Designing a minibinder against a bacterial ester cyclase

Target ester cyclase: MHPNEMLVRRWFQEVWNERRLEAADELLCEDCAATDLHSGAGRSREEMKQLCTRLQQAIPDITFTVEEVLAADDRVALRWRARGSAAGPAGPVPVDIGGLSFAHIEGGRATRIWDAWDKLGLLQQLGHIPRELDPAAML

Starting binder: SIPVVHQIFSPDDLLDIFGVQIILIDRGLTEEGAKSLDEAAQIVAKRFKFPEETAELLKILYRIWKKRKEEAS

Co-folded model of the target and the binder:
Amino acid sequence: MHPNEMLVRRWFQEVWNERRLEAADELLCEDCAATDLHSGAGRSREEMKQLCTRLQQAIPDITFTVEEVLAADDRVALRWRARGSAAGPAGPVPVDIGGLSFAHIEGGRATRIWDAWDKLGLLQQLGHIPRELDPAAML
Amino acid sequence: SIPVVHQIFSPDDLLDIFGVQIILIDRGLTEEGAKSLDEAAQIVAKRFKFPEETAELLKILYRIWKKRKEEAS
């Protein structure tokens, strides 16, 4: 297995699944920037730890699965899913959304991350947006 | 639920996602005679076939958007 593939698998397993936030210090550079492709907003290493905590509070059983990784030199691309149960008015609601990430890795630590994940799908699964939108609503 | 949404999504994410609905709520209040934010949000939610829980989210987002707009002026 490519060392950089192992690094991204450790990132999801140790930090996001096992809640070992201190592992982020081993896996990401201090000045690592993680970009949300939707908004273009960047998160620092410390803000990623905060996001992990907020996500765990919202979906306590959330589990990430790394589905496919392509690693070449200092670059890694991956496909992942997040699954869990979120609180809803009629009881727990299952969530299952996919995401893609791209990372630059130097000296065994990530220096840049770009994330895109299915925000619309999550809002649909949470019951806030219907799965079929009526185009006539815009007229 | 609304608390789950706010833990996962930033206010900027939600304002981008629901931007059209926020603009339409503002027009309902300022131009189309809605009597309250609740009425304006319910009308917009019904138009897009959003459930009532989403109408409550839209009211929260409208207040955030309106406050930011007033501070920027």
């Amino acid at each position: 297995m490519h060392p950089n593939e192992m690094l991204v698998r450790r990132w999801f397993q140790e930090v996001w699944n096992e809640r070992r936030l201190e592992a982020a210090d081993e896996l990401l550079c201090e000045d690592c920037a993680a970009t949300d492709l939707h908004s273009g907003a960047g998160r620092s290493r410390e803000e990623m730890k905060q996001l992990c905590t907020r996500l765990q509070q919202a979906i306590p059983d959330i589990t990430f699965t790394v589905e496919e990784v392509l690693a070449a030199d200092d670059r890694v691309a991956l496909r992942w899913r997040a699954r869990g149960s979120a609180a809803g008015p009629a009881g727990p609601v299952p969530v299952d959304i996919g995401g893609l990430s791209f990372a630059h890795i130097e000296g065994g630590r990530a220096t840049r991350i770009w994330d895109a994940w299915d925000k619309l799908g999550l809002l649909q699964q949470l019951g806030h947006i219907p799965r079929e939108l009526d185009p006539a609503a815009m007229l | 639920s609304i608390p789950v949404v706010h833990q996962i999504f930033s206010p900027d994410d939600l304002l981008d996602i629901f931007g059209v609905q926020i603009i339409l709520i503002d027009r309902g209040l300022t131009e189309e005679g809605a009597k309250s934010l609740d009425e304006a949000a319910q009308i917009v939610a019904k138009r897009f076939k959003f459930p009532e829980e989403t109408a409550e989210l839209l009211k929260i987002l409208y207040r955030i958007w309106k406050k930011r707009k007033e501070e920027a002026s």

Every structure and every effect on binding described here comes from computation, not from experiment.

1. Mutating the binder's Phe18 to Ile is predicted to impair binding. From the second helix, the aromatic ring rests against the target's Leu123 and Ile129. The shorter, branched Ile only grazes Ile129, and although binder Leu14 now meets Leu123, this apparently does not compensate. The starting design remains the incumbent, the best design so far.

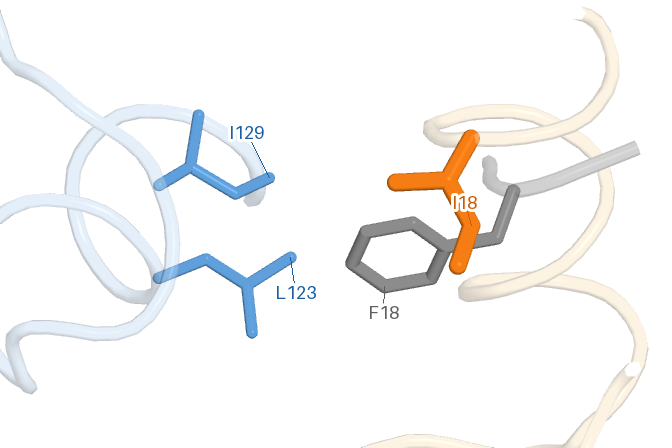
Phe18 to Ile beside target Leu123 and Ile129, with the old side chain in gray, the new one in orange and target residues in blue. Dashes in these pictures mark polar contacts in a single prediction; the text goes by what most predictions agree on, which may be fewer bonds.

2. Ser1 to Glu is predicted to be neutral, so the incumbent stays. The binder's first residue loses its backbone hydrogen bond to target Ala87, and Glu finds no lasting partner. Binder Val5, Pro51 and Glu53 also shed contacts. The terminal hydrogen bond seems to contribute little.

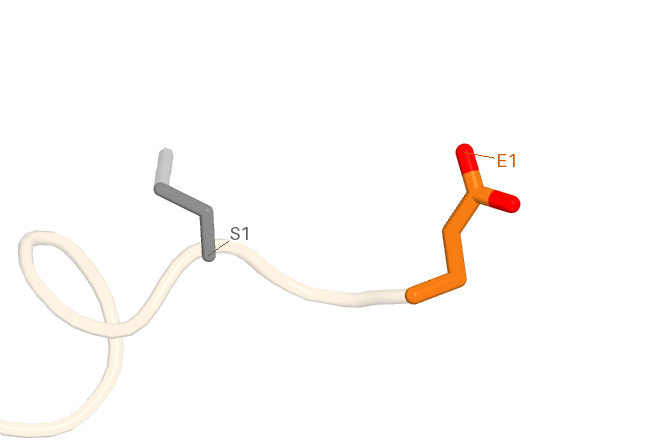
Ser1 to Glu, with the old binder laid onto the new pose and no target residue close enough to draw.

3. With Phe18 to Met, predicted binding is about the same, and Phe stays. Like Ile, Met gives up target Leu123 to binder Leu14, but it keeps a firm contact with target Ile129. Binder Asp16 also gains a hydrogen bond to target His38. The comparison suggests that position 18 needs a nonpolar side chain long enough to reach Ile129.

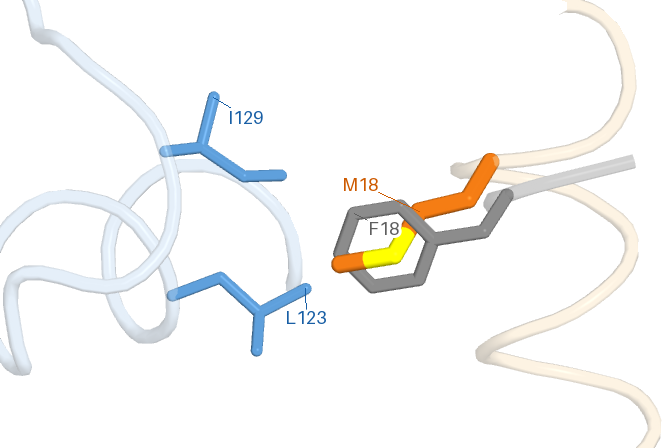
Phe18 to Met beside target Leu123 and Ile129.

4. Asp16 to Ile together with Phe18 to Ile is predicted to be strongly deleterious and is discarded. In the incumbent, Asp16 brushes target His38 while Phe18 covers Leu123 and Ile129. The mutant cannot be placed reliably on the target, so its contacts cannot be read. Ile18 alone costs less, which suggests that Ile16 adds to the damage.

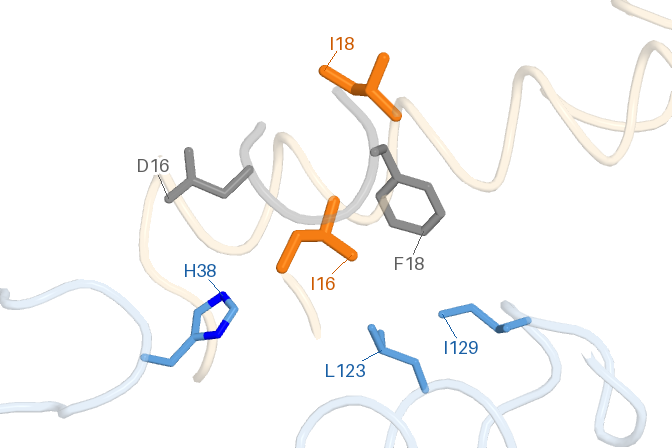
Asp16 to Ile and Phe18 to Ile, with target His38, Leu123 and Ile129.

5. Combining Phe48 to Leu with Lys49 to Gly weakens predicted binding, and the incumbent stands. At the end of the third helix, Leu keeps the ring's contacts with target Ala137 and Met138. In the following loop, Gly retains Lys's faint contact with target Pro130 but not that with Asp134. Binder Phe50 loses target Ile129, and binder Thr54 loses a hydrogen bond to target His128. Glycine may loosen the loop, but the two effects cannot be separated.

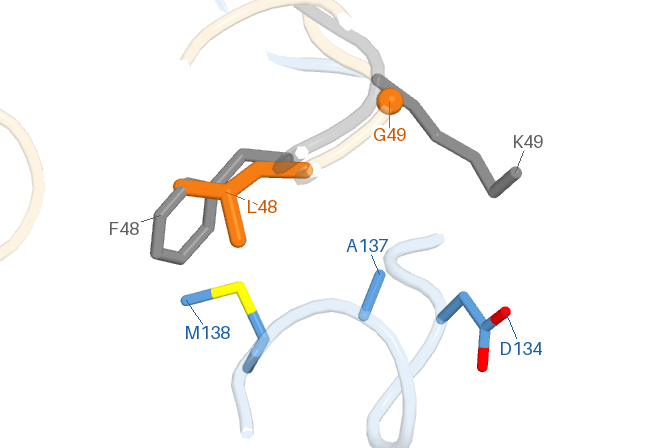
Phe48 to Leu and Lys49 to Gly, with target Asp134, Ala137 and Met138.

6. Val20 to Leu leaves predicted binding essentially unchanged and is not adopted. Either side chain reaches from the second helix to target Met138. Binder Asp16 gains a hydrogen bond to target His38, while binder Pro51 slips off target His128. Extra nonpolar bulk here appears to add little.

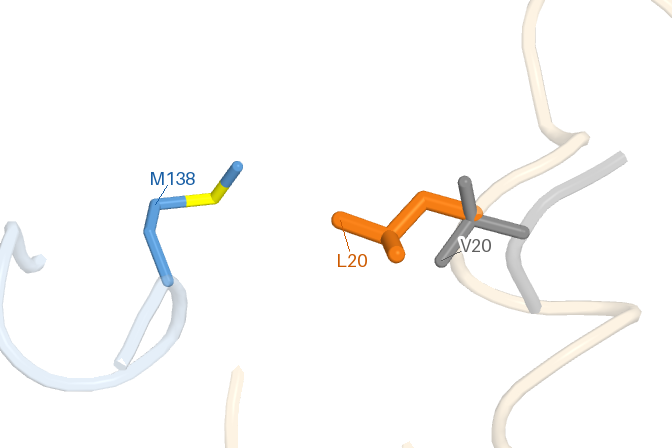
Val20 to Leu beside target Met138.

7. Val20 to Gln with Pro51 to Arg is predicted to improve binding, and this candidate becomes the incumbent. Gln touches target Met138 more lightly than Val does. Arg, in the loop before the fourth helix, trades proline's contact with target His128 for a glancing one with Gly127. These thinner contacts do not explain the gain, and neither mutation can be credited alone.

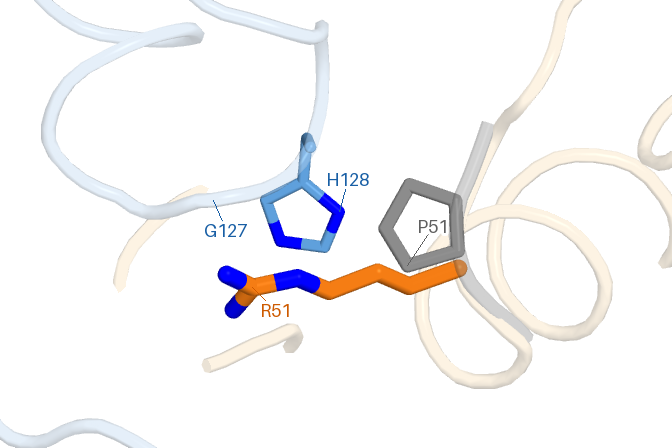
Pro51 to Arg, with target Gly127 and His128.

8. Arg51 to Lys is predicted to be neutral, so Arg stays. Both long, positive side chains merely skim target Gly127, which suggests that nothing here depends on arginine's guanidinium group.

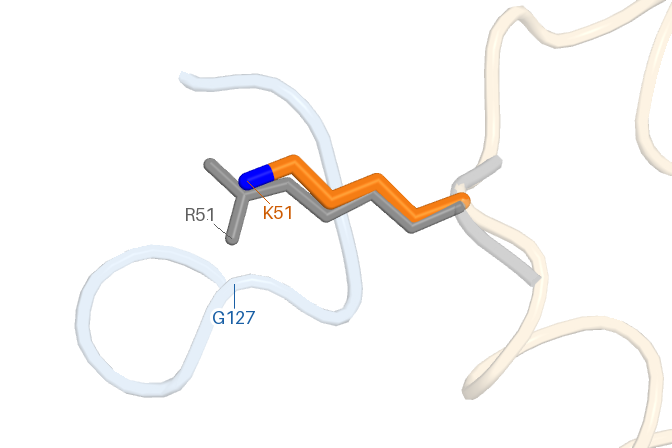
Arg51 to Lys beside target Gly127.

9. For Phe18 to Arg, predicted binding is much weaker, and the incumbent is kept. The ring's contacts with target Leu123 and Ile129 give way to a complex too uncertain to interpret. Arg has length, as Met does, but placing its charge against these nonpolar residues would probably cost favorable interactions with water.

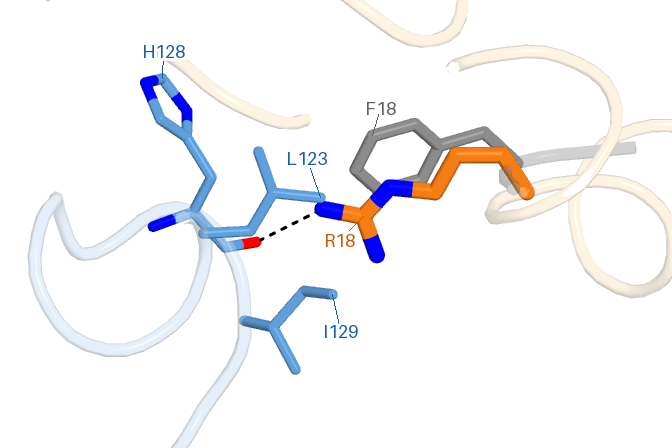
Phe18 to Arg, with target Leu123, His128 and Ile129.

10. Asp16 to Ser with Arg51 to Pro is predicted to be beneficial, giving a new incumbent that also retains Gln20. Ser preserves the hydrogen bond that Asp now makes to target His38, without the negative charge. Pro leaves target Gly127 and again lies against His128, while binder Ile8 loses target Trp117. Either mutation could supply the gain, but the binder evidently does not need a positive charge at position 51.

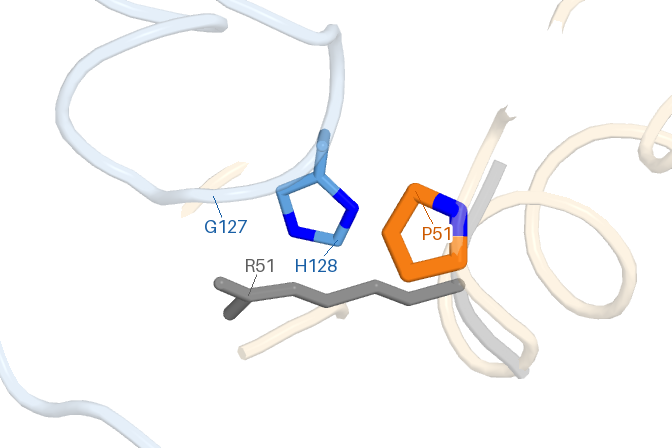
Arg51 to Pro, with target Gly127 and His128.

11. Pro51 to Tyr plus Glu53 to His is predicted to impair binding, and neither is carried forward. Both original residues touch target His128. Tyr spreads along the target loop from Gly127 to Pro130, while the new His contacts target Pro89 and Gly127 and hydrogen-bonds to the Gly127 backbone. Binder Ile8 and Leu57 gain contacts too. The broader interface does not explain the loss, though removing proline's rigidity might contribute.

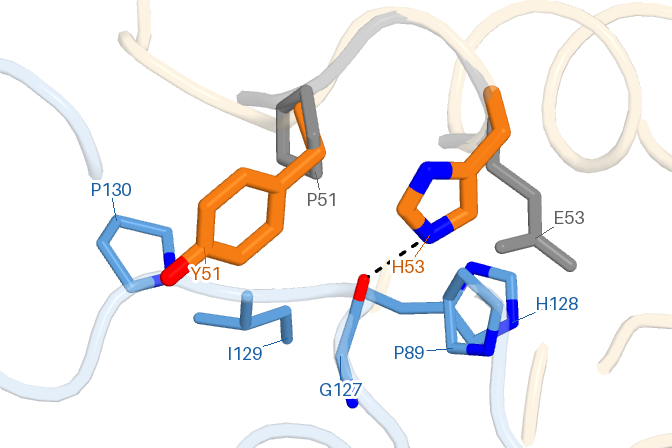
Pro51 to Tyr and Glu53 to His, with target Pro89, Gly127, His128, Ile129 and Pro130.

12. Phe9 to Val makes predicted binding far weaker, so Phe stays. From the loop after the first helix, the ring nestles among target Trp117, Lys119, Leu122 and Leu123. Val loses Leu123 and scarcely reaches the others, probably leaving this largely nonpolar site underfilled. The first helix also changes its contacts, with binder Gln7 losing its hydrogen bond to target Gln57.

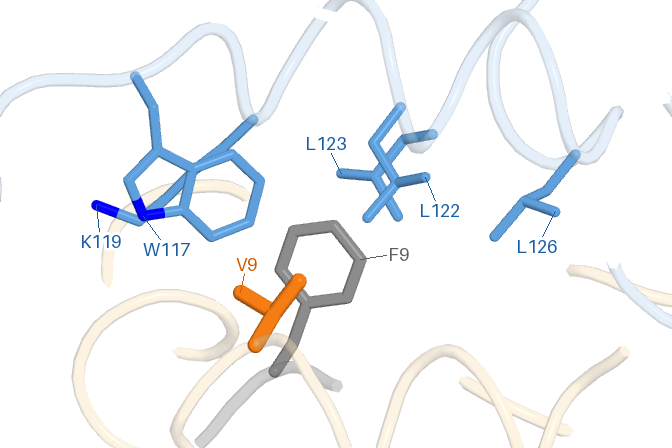
Phe9 to Val among target Trp117, Lys119, Leu122, Leu123 and Leu126.

13. Phe9 to Tyr has little effect on predicted binding, and the incumbent holds. Tyr keeps the ring's contacts and adds hydrogen bonds to the backbone of target Lys119 and Leu123, while binder Ile8 regains target Trp117. Filling the site seems to be what matters. The new hydrogen bonds may only repay the cost of taking a hydroxyl out of water.

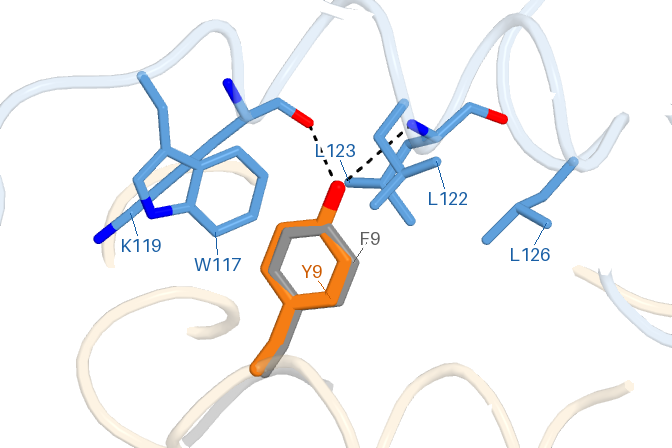
Phe9 to Tyr among target Trp117, Lys119, Leu122, Leu123 and Leu126.

14. Ser1 to Asp with Phe50 to Arg is predicted to be highly deleterious and is dropped. Asp loses the backbone hydrogen bond to target Ala87. Arg abandons the ring's contacts with target Ile129, Pro130 and Met138, and instead meets Gly127, backbone to backbone. Binder Phe18 and Pro51 lose target Ile129 and His128, respectively, and new hydrogen bonds to target Arg131 do not make up for it. Since Glu at position 1 is tolerated, Arg50 is the likelier cause, although it is not tested alone.

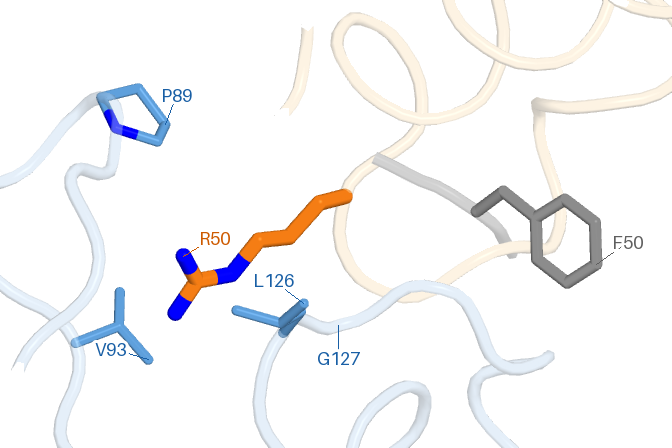
Phe50 to Arg, with the old binder laid onto the new pose and target Pro89, Val93, Leu126 and Gly127 drawn.

15. With Phe48 to Tyr, predicted binding is stronger, and this candidate takes over as incumbent. Phe leans on target Ala137, whereas Tyr touches Pro130, Leu133 and Ala137 only lightly. The new close contacts arise in the second helix: binder Ile17 reaches target Lys119, and binder Gln21 settles against target Met138 and hydrogen-bonds to its backbone. The benefit may therefore be indirect, through better seating of that helix.

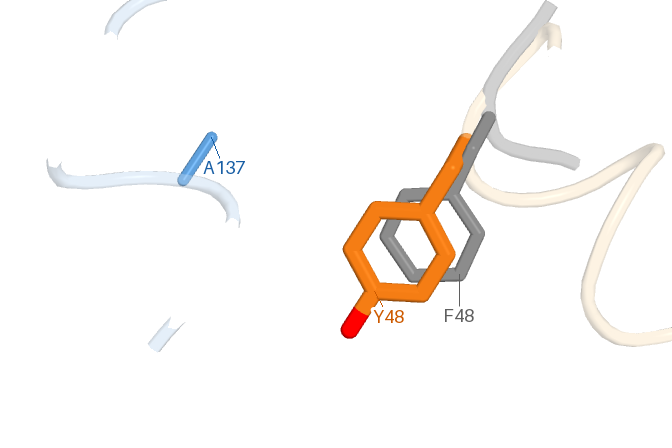
Phe48 to Tyr beside target Ala137.

16. Glu53 to Lys is predicted to be neutral, leaving the incumbent in place. Lys keeps the contact with target His128, adds one with Gly127 and hydrogen-bonds to the backbone of Leu126. Tolerance of the charge reversal suggests that the sign of the charge matters little at this spot on the fourth helix.

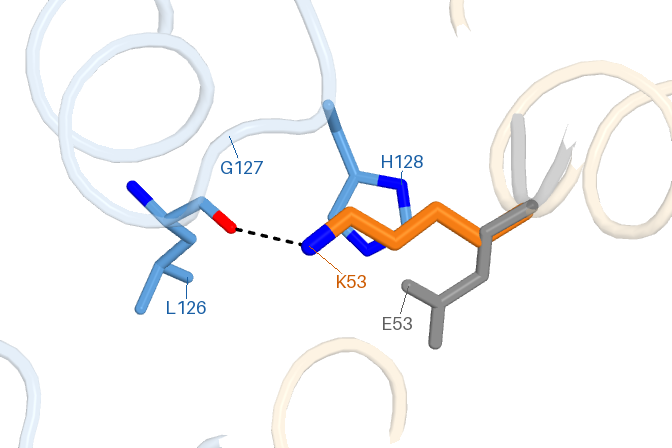
Glu53 to Lys, with target Leu126, Gly127 and His128.

The best design overall is candidate 15, which carries Asp16 to Ser, Val20 to Gln and Phe48 to Tyr, with Pro51 restored. Its interface is modelled with confidence, and its predicted binding is far stronger than that of the starting design.

Final binder: SIPVVHQIFSPDDLLSIFGQQIILIDRGLTEEGAKSLDEAAQIVAKRYKFPEETAELLKILYRIWKKRKEEAS

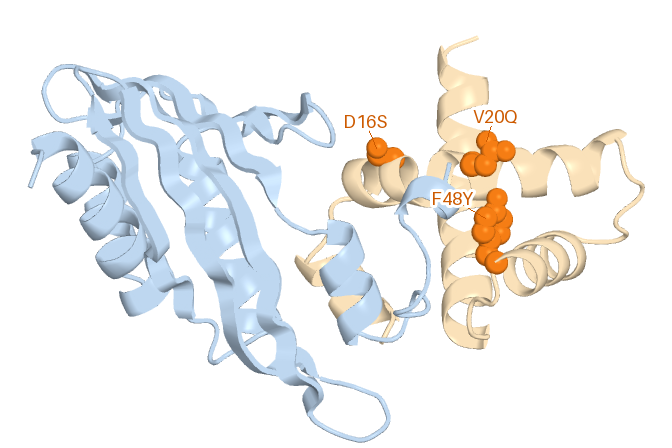
The whole final complex, with the target in pale blue, the binder in pale orange and the side chains that differ from the start as orange spheres.

For this target, the predictions favor a core of large nonpolar side chains. Binder position 9 suits an aromatic ring, Phe or Tyr, against target Trp117, Lys119, Leu122 and Leu123. Position 18 suits Phe or Met, reaching target Ile129. On less direct evidence, position 50 suits Phe against target Ile129, Pro130 and Met138. Binder Val5, Ile8 and Ile17 extend this nonpolar surface, though they are never varied.

Around the core, the predictions favor polar side chains: Ser16 hydrogen-bonded to target His38, Gln20 beside target Leu139 and Tyr at position 48, of which only Tyr48 is tested alone. The modelled interface also retains binder Gln7 at target Gln57, the salt bridge from binder Asp13 to target Lys119, and binder Pro51 and Thr54 at target His128. Binder positions 1 and 53 each tolerate a change of charge.

The predictions argue against short branched residues at positions 9 and 18, and against Arg at 18 and probably at 50. They also disfavor the pairs Ile16 with Ile18, Leu48 with Gly49, and Tyr51 with His53. Keeping the nonpolar core filled is favored over simply adding contacts at its edge.